User: Which surface of the target does this antibody Fv cover? The target is a RusA family crossover junction endodeoxyribonuclease from Clostridium, possibly just one domain.

Target sequence: MLQGARWKIPRRLYKALIVAYYKIPKSYSKKRVQAIRDGLEKPIKKPDADNIAKIILDSLNGIAYKDDSQIIELSVIKRYTEENERVEFELI

Starting Fv: VH: EVQLVESGGGLVQPGGSLRLSCAASGFTSSFNVLNWVRQAPGKGLEWVSWITNKDGNTYYADSVKGRFTISRDNAKNSLSLQMNSLRDEDTAVYYCARLILSVGNSGLDVWGQGTTVTVSS VL: DIQMTQSPSSVSASVGDRVTITCRASQGIGNGLAWYQQKPGKAPKFLIYAASNLHSGVPSRFSGSGSGTDFTLTISSLQPEDFATYYCLQFRSRVWTFGGGTKVEIK

Co-folded model of the target and the binder:
Amino acid sequence: MLQGARWKIPRRLYKALIVAYYKIPKSYSKKRVQAIRDGLEKPIKKPDADNIAKIILDSLNGIAYKDDSQIIELSVIKRYTEENERVEFELI
Amino acid sequence: EVQLVESGGGLVQPGGSLRLSCAASGFTSSFNVLNWVRQAPGKGLEWVSWITNKDGNTYYADSVKGRFTISRDNAKNSLSLQMNSLRDEDTAVYYCARLILSVGNSGLDVWGQGTTVTVSS
Amino acid sequence: DIQMTQSPSSVSASVGDRVTITCRASQGIGNGLAWYQQKPGKAPKFLIYAASNLHSGVPSRFSGSGSGTDFTLTISSLQPEDFATYYCLQFRSRVWTFGGGTKVEIK
């Protein structure tokens, strides 16, 4: 018997996806650029994936969600882009 | 290219109402935060309100709580600020601004040109 | 709310001078601070994010430093185009607060 128990409606829980896009350096050879386009090379330069997550999630705390404890699953992906450097964020 | 264009400013009497609009274009992110920031003549910048596209979360500066309502239409990529019970101190240029998410970045990187609201008797 | 105290309110300087502008937060904000430049009749321009990182296209004579409560924007060698008003912005909390601004005037 749950006498005295009070159930709160849970806060909404989220899965978060962060995709960080890094520009391909102009100094790279055509062969290296093609390897990137083929998916054979991923960015290894800073900032690292965990640092990206900290920065983005800290900046969105109290804005996208009330508390980052609502994020029950987090994915951070580093990609190259031939367009502008950016971060894409999705909250599911 | 991200662009923000404000409209709807004008002259209004104290106690009156006015609705500002901001047309947003060039967004590619699924999540974004839009803001209103104002600047009274000869004064500094004052943050007014923000709204998210996901869940429509909002927050307001104390100076406008209960009088101003921020809203957005995600299908039209438009932002609105409904201003009621206007006071002389609400006279300002009103800017629409975007929160950027970038590699290592966070801040208001894209601003509109502003729209002027004048509250006077 | 977090108060932002920006100083000085104005400074007169010559081309080539080093200019230092400070912001102090009423409580710790980590590195959740940005700097903006505004010229008369124009919207603000984003300069510095996360207290110390230059936004794309910002000249290297601009630098930011600090964490916690005390923050500094430095222009190492003032140029004629740097005549403007500078603002800090904290966005660590839900309520975002600008500093009061610093007007930089060229002698």

Reply: It covers a largely hydrophobic patch formed by the helix carrying I56 and L60, the following loop around I63, and the strand carrying V87, F89 and L91. Target residues have no prefix, H: and L: mark the antibody's heavy and light chains, and numbering is sequential along each chain. All structures and binding changes are computed, not measured, and reflect how a model rates each variant's interface.

User: I need a binder at least as good as the template, meaning the best design so far. Does H:S102L clear that bar?

Reply: H:S102, in CDR-H3, only grazes I56, E85, R86 and V87. The candidate is predicted to surpass the bar and becomes the template. Leucine touches the same residues just as lightly, so the contacts do not explain the gain.

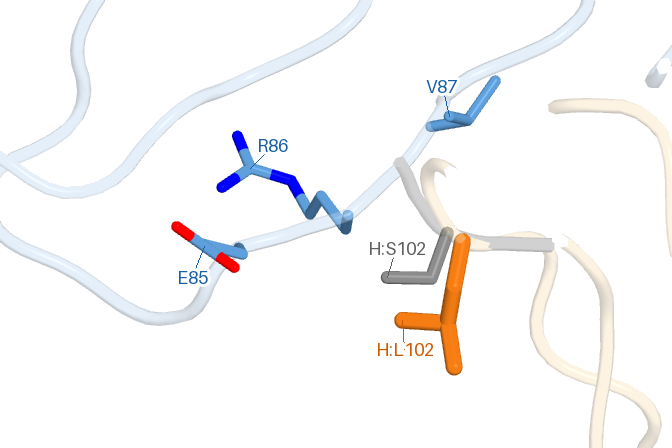
H:S102L beside E85, R86 and V87, with the old side chain gray, the new one orange and target residues blue. The close-ups each come from a single predicted structure, whose polar contacts are dashed; the text goes by what most predictions agree on, which may be fewer bonds.

User: Pick the word for binding with H:L101V: stronger or weaker?

Reply: H:L101, in CDR-H3, rests against L60, V87 and F89 and shares a backbone hydrogen bond with V87. The prediction is much weaker. Valine keeps that bond and meets I56 and V87, but seems too short to reach L60 and F89.

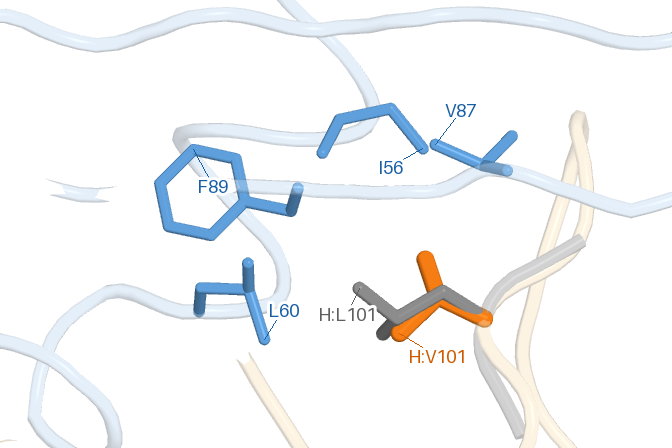
H:L101V among I56, L60, V87 and F89.

User: Say we introduce H:S106I. Gain, loss or no real change?

Reply: H:S106, in CDR-H3, hardly reaches S59. A gain is predicted, and the mutation joins the template. Isoleucine settles against S59, probably covering more of the helix.

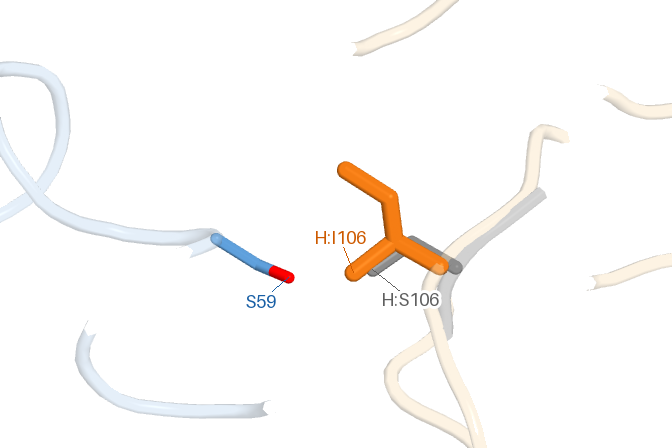
H:S106I next to S59.

User: Could H:N57M weaken the interaction?

Reply: H:N57, in CDR-H2, hydrogen-bonds to the backbone of I63 and A64. Weaker binding is indeed expected. Methionine lies against I63 and Y65, and H:S30 gains a bond to the F89 backbone, but these apparently cannot replace asparagine's hydrogen bonds.

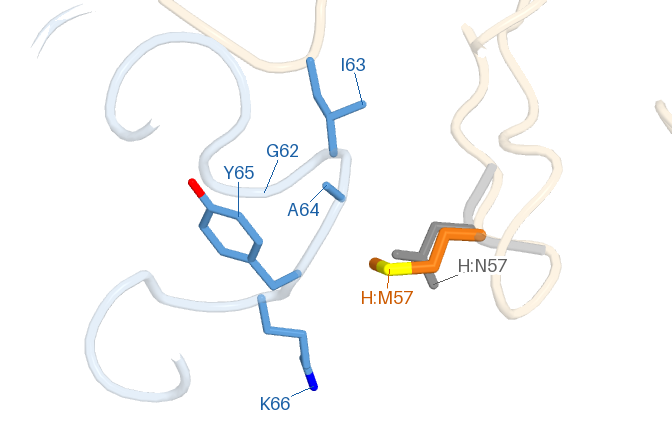
H:N57M beside the target loop from G62 to K66.

User: Is H:L102S at least as good as the template?

Reply: H:L102 only brushes I56 and E85 through V87. The reversion is predicted to fall far short, so leucine stays. Serine's contacts are similarly faint, while H:K54 loses its packing against L91 and its proximity to R12, and L:S56 loses a hydrogen bond to N84. Leucine may therefore act indirectly, through how the antibody sits.

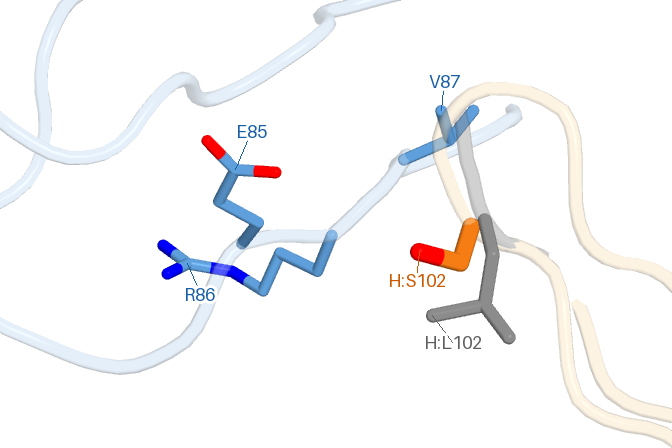
H:L102S near E85, R86 and V87.

User: Stronger or weaker with H:N105T?

Reply: H:N105, in CDR-H3, hydrogen-bonds to S59. Weaker, in the model. Threonine loses that bond and merely skims I55 and I56, while L:S56 stops resting on N84. Either the missing bond or threonine's branching near the backbone could be responsible.

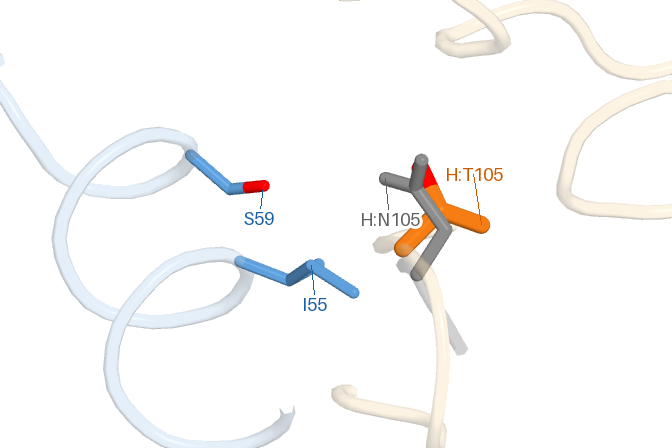
H:N105T with I55 and S59.

User: Suppose we make H:K54V. Gain, loss or neither?

Reply: H:K54, in CDR-H2, leans on L91 and hydrogen-bonds to its backbone, although it lies near the similarly charged R12. A large loss is predicted. Valine scarcely reaches L91, and the L:S56 contact with N84 disappears. Lysine's reach and hydrogen bond probably outweigh any repulsion.

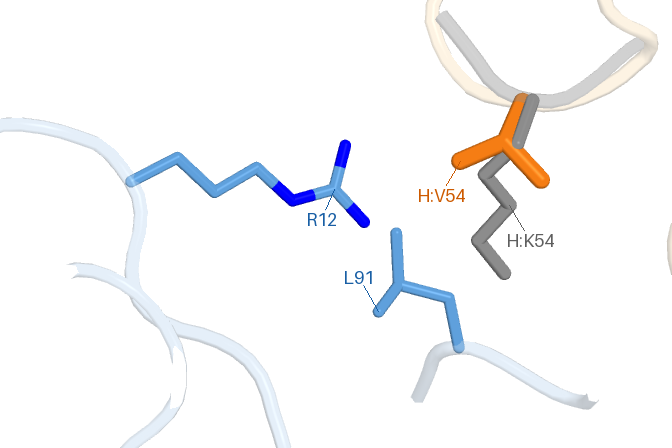
H:K54V near R12 and L91.

User: Might H:N105G weaken binding?

Reply: The template still has H:N105 bonded to S59. Weakening is unlikely: binding is predicted to strengthen, and this candidate becomes the template. Glycine only grazes I55 and I56, and L:S56 leaves N84, but H:S30 bonds to the F89 backbone and L:W96 meets I63. Since threonine and glycine both lose the S59 bond, loop shape probably separates them, with glycine allowing a conformation that threonine resists.

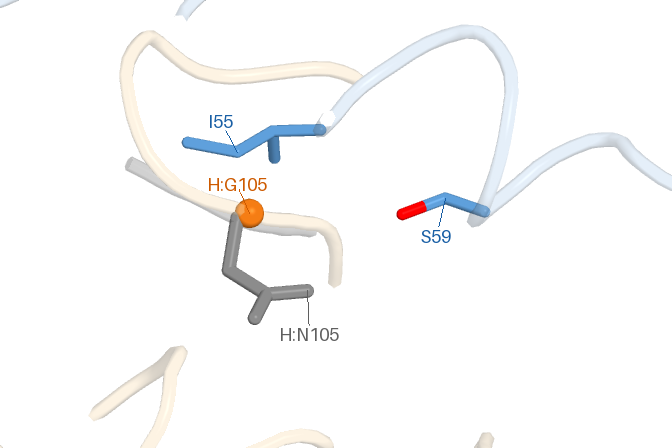
H:N105G with I55 and S59.

User: Does H:N57V measure up to the template?

Reply: H:N57 holds the backbone of I63 and A64 through hydrogen bonds. The candidate is predicted to fall short. Valine hardly touches I63, and H:D55 loses its bond to Y14, though L:R94 gains one to the G62 backbone. As with methionine, the likely cost is removing the polar amide.

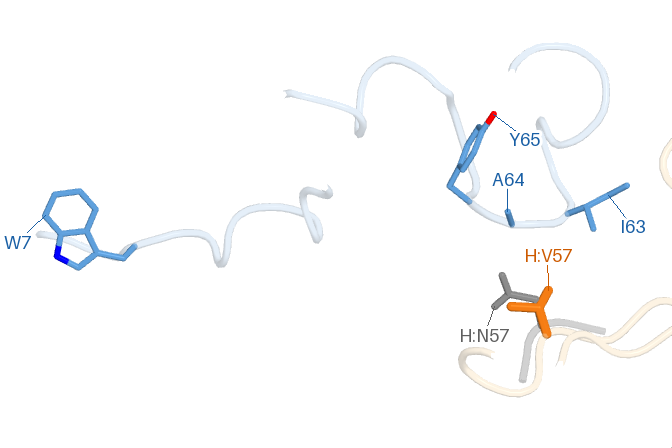
H:N57V near W7, I63, A64 and Y65.

User: Which word fits L:R94T, stronger or weaker?

Reply: L:R94, in CDR-L3, lies against G62. Neither word fits, as predicted binding is about equal, and the template stays. Threonine makes the same contact, suggesting that arginine's length and charge add little.

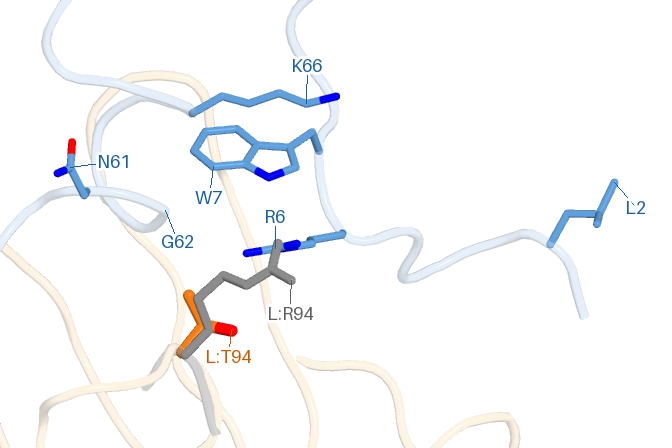
L:R94T with target residues including W7, N61, G62 and K66.

User: Say we put in L:W96F. Gain, loss or no real change?

Reply: L:W96, in CDR-L3, sits against I63. No real change is expected, so tryptophan remains. Phenylalanine also contacts I63, and its smaller ring appears sufficient.

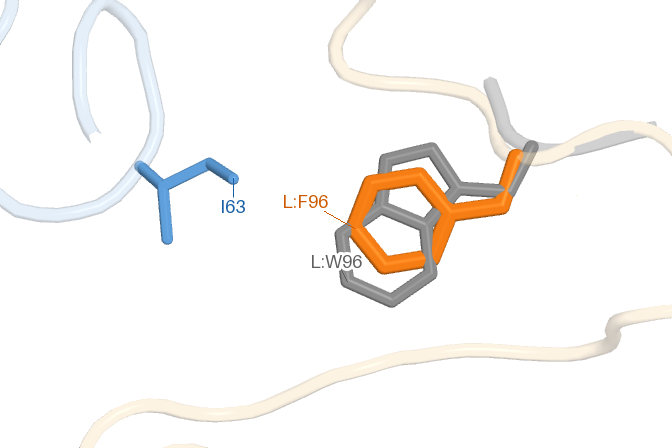
L:W96F next to I63.

User: Could H:G104Y weaken the interaction?

Reply: H:G104, in CDR-H3, makes only glancing contact with I55. The model expects stronger binding instead, and the mutation enters the template. Tyrosine reaches P47, probably burying extra surface, as aromatic rings often do against proline. Meanwhile H:F31 replaces H:S30 in hydrogen-bonding to the F89 backbone.

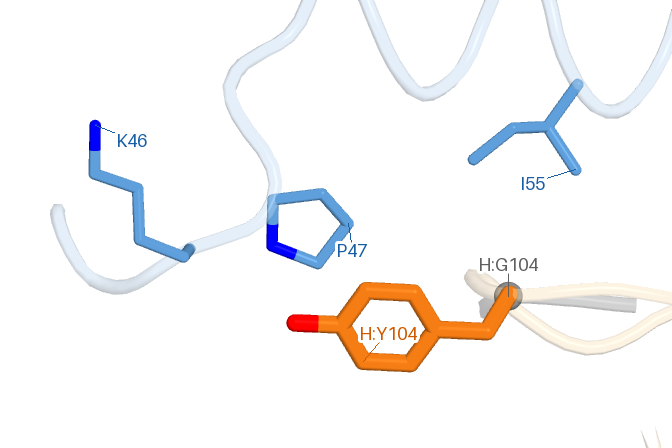
H:G104Y near K46, P47 and I55.

User: Does L:R94S clear the bar this template sets?

Reply: L:R94 still rests on G62. The candidate is predicted to match the template, which keeps its arginine. Serine hydrogen-bonds to the G62 backbone, H:W50 contacts G62, and H:S30 regains its bond to F89. With no net benefit from these, the position looks tolerant.

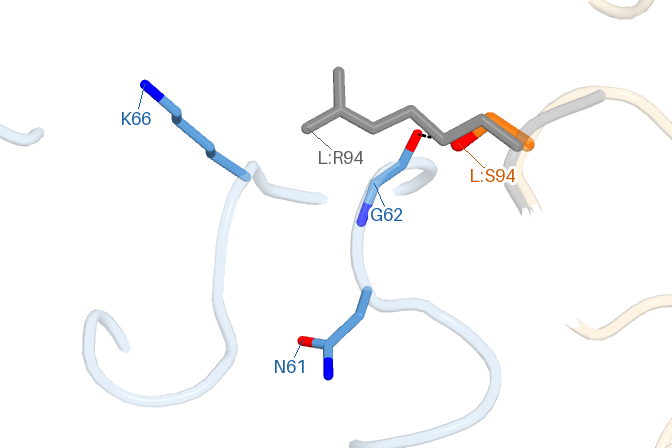
L:R94S beside N61, G62 and K66.

User: Is binding stronger or weaker with H:L101M?

Reply: H:L101 nestles against L60, V87 and F89, its backbone bonded to V87. Computed binding is about equal, so leucine stays. Methionine preserves all of this and adds I56, and seems long and hydrophobic enough to do the same job.

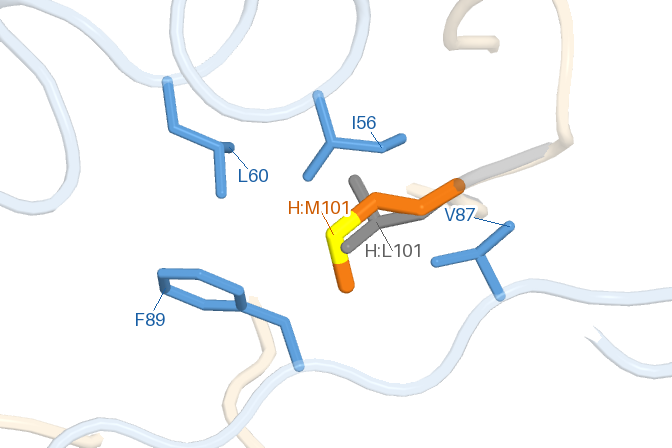
H:L101M among I56, L60, V87 and F89.

User: Suppose we put H:L101V into the current template. Gain, loss or neither?

Reply: H:L101 has those same contacts with L60, V87 and F89. A loss is predicted. Valine again meets I56 and V87 and keeps the backbone bond, but gives up L60 and F89, and H:I106 comes away from S59. Insufficient reach remains the likely cause.

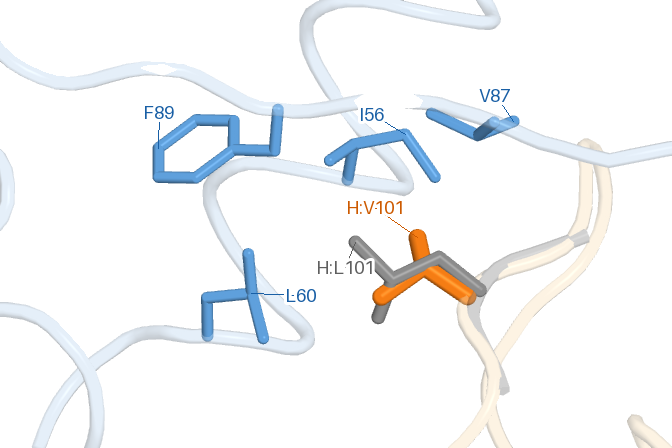
H:L101V among I56, L60, V87 and F89.

User: Might H:Y104V weaken binding?

Reply: H:Y104 lies against P47. Weakening is expected, so tyrosine stays. Valine only brushes P47 and I55, which suggests that a small hydrophobic side chain cannot span the gap.

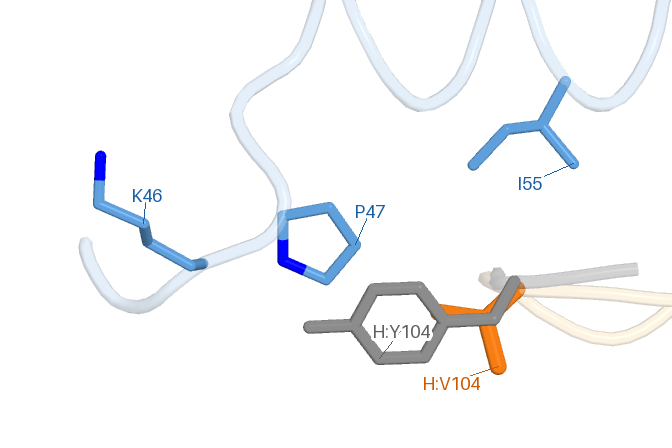
H:Y104V near K46, P47 and I55.

User: Which design is best overall, and what does this target want from a binder?

Reply: The best carries H:S102L+H:G104Y+H:N105G+H:S106I, all in CDR-H3. It is predicted to bind far better than the start, with a confidently modelled interface.

Final Fv: VH: EVQLVESGGGLVQPGGSLRLSCAASGFTSSFNVLNWVRQAPGKGLEWVSWITNKDGNTYYADSVKGRFTISRDNAKNSLSLQMNSLRDEDTAVYYCARLILLVYGIGLDVWGQGTTVTVSS VL: DIQMTQSPSSVSASVGDRVTITCRASQGIGNGLAWYQQKPGKAPKFLIYAASNLHSGVPSRFSGSGSGTDFTLTISSLQPEDFATYYCLQFRSRVWTFGGGTKVEIK

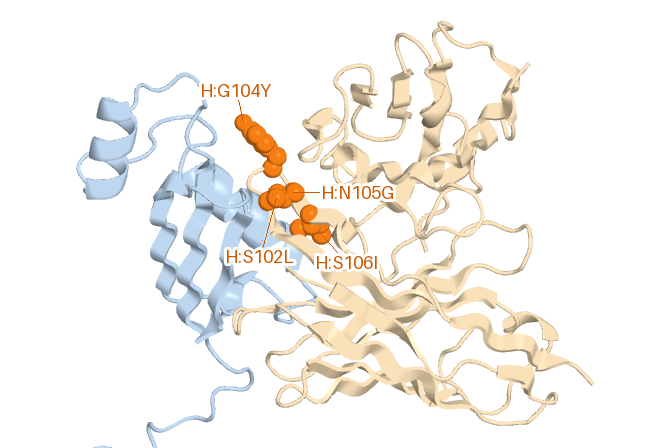
The whole final complex, with the target pale blue, the binder pale orange and side chains that differ from the start as orange spheres.

The predictions favor a hydrophobic center, where H:F31 and H:L101 cover L60 and F89 and pair their backbones with the target strand. Leucine or methionine suits H:101. Further along CDR-H3, they favor leucine at H:102, for reasons the direct contacts leave unclear, tyrosine at H:104 joining H:V103 against P47, glycine at H:105, and isoleucine at H:106 against S59.

Around that center, they favor keeping the polar contacts of CDR-H2: H:K54 to the L91 backbone and H:N57 to the backbone of I63 and A64. The modelled salt bridge from H:D55 to R12 and the packing of H:W50 and H:T52 against I63 persist, though no mutation tests them. The light chain looks more permissive, accepting arginine, threonine or serine at L:94 and tryptophan or phenylalanine at L:96.

The predictions argue against valine at H:54, H:101 or H:104, hydrophobic replacements at H:57, serine at H:102 and threonine at H:105.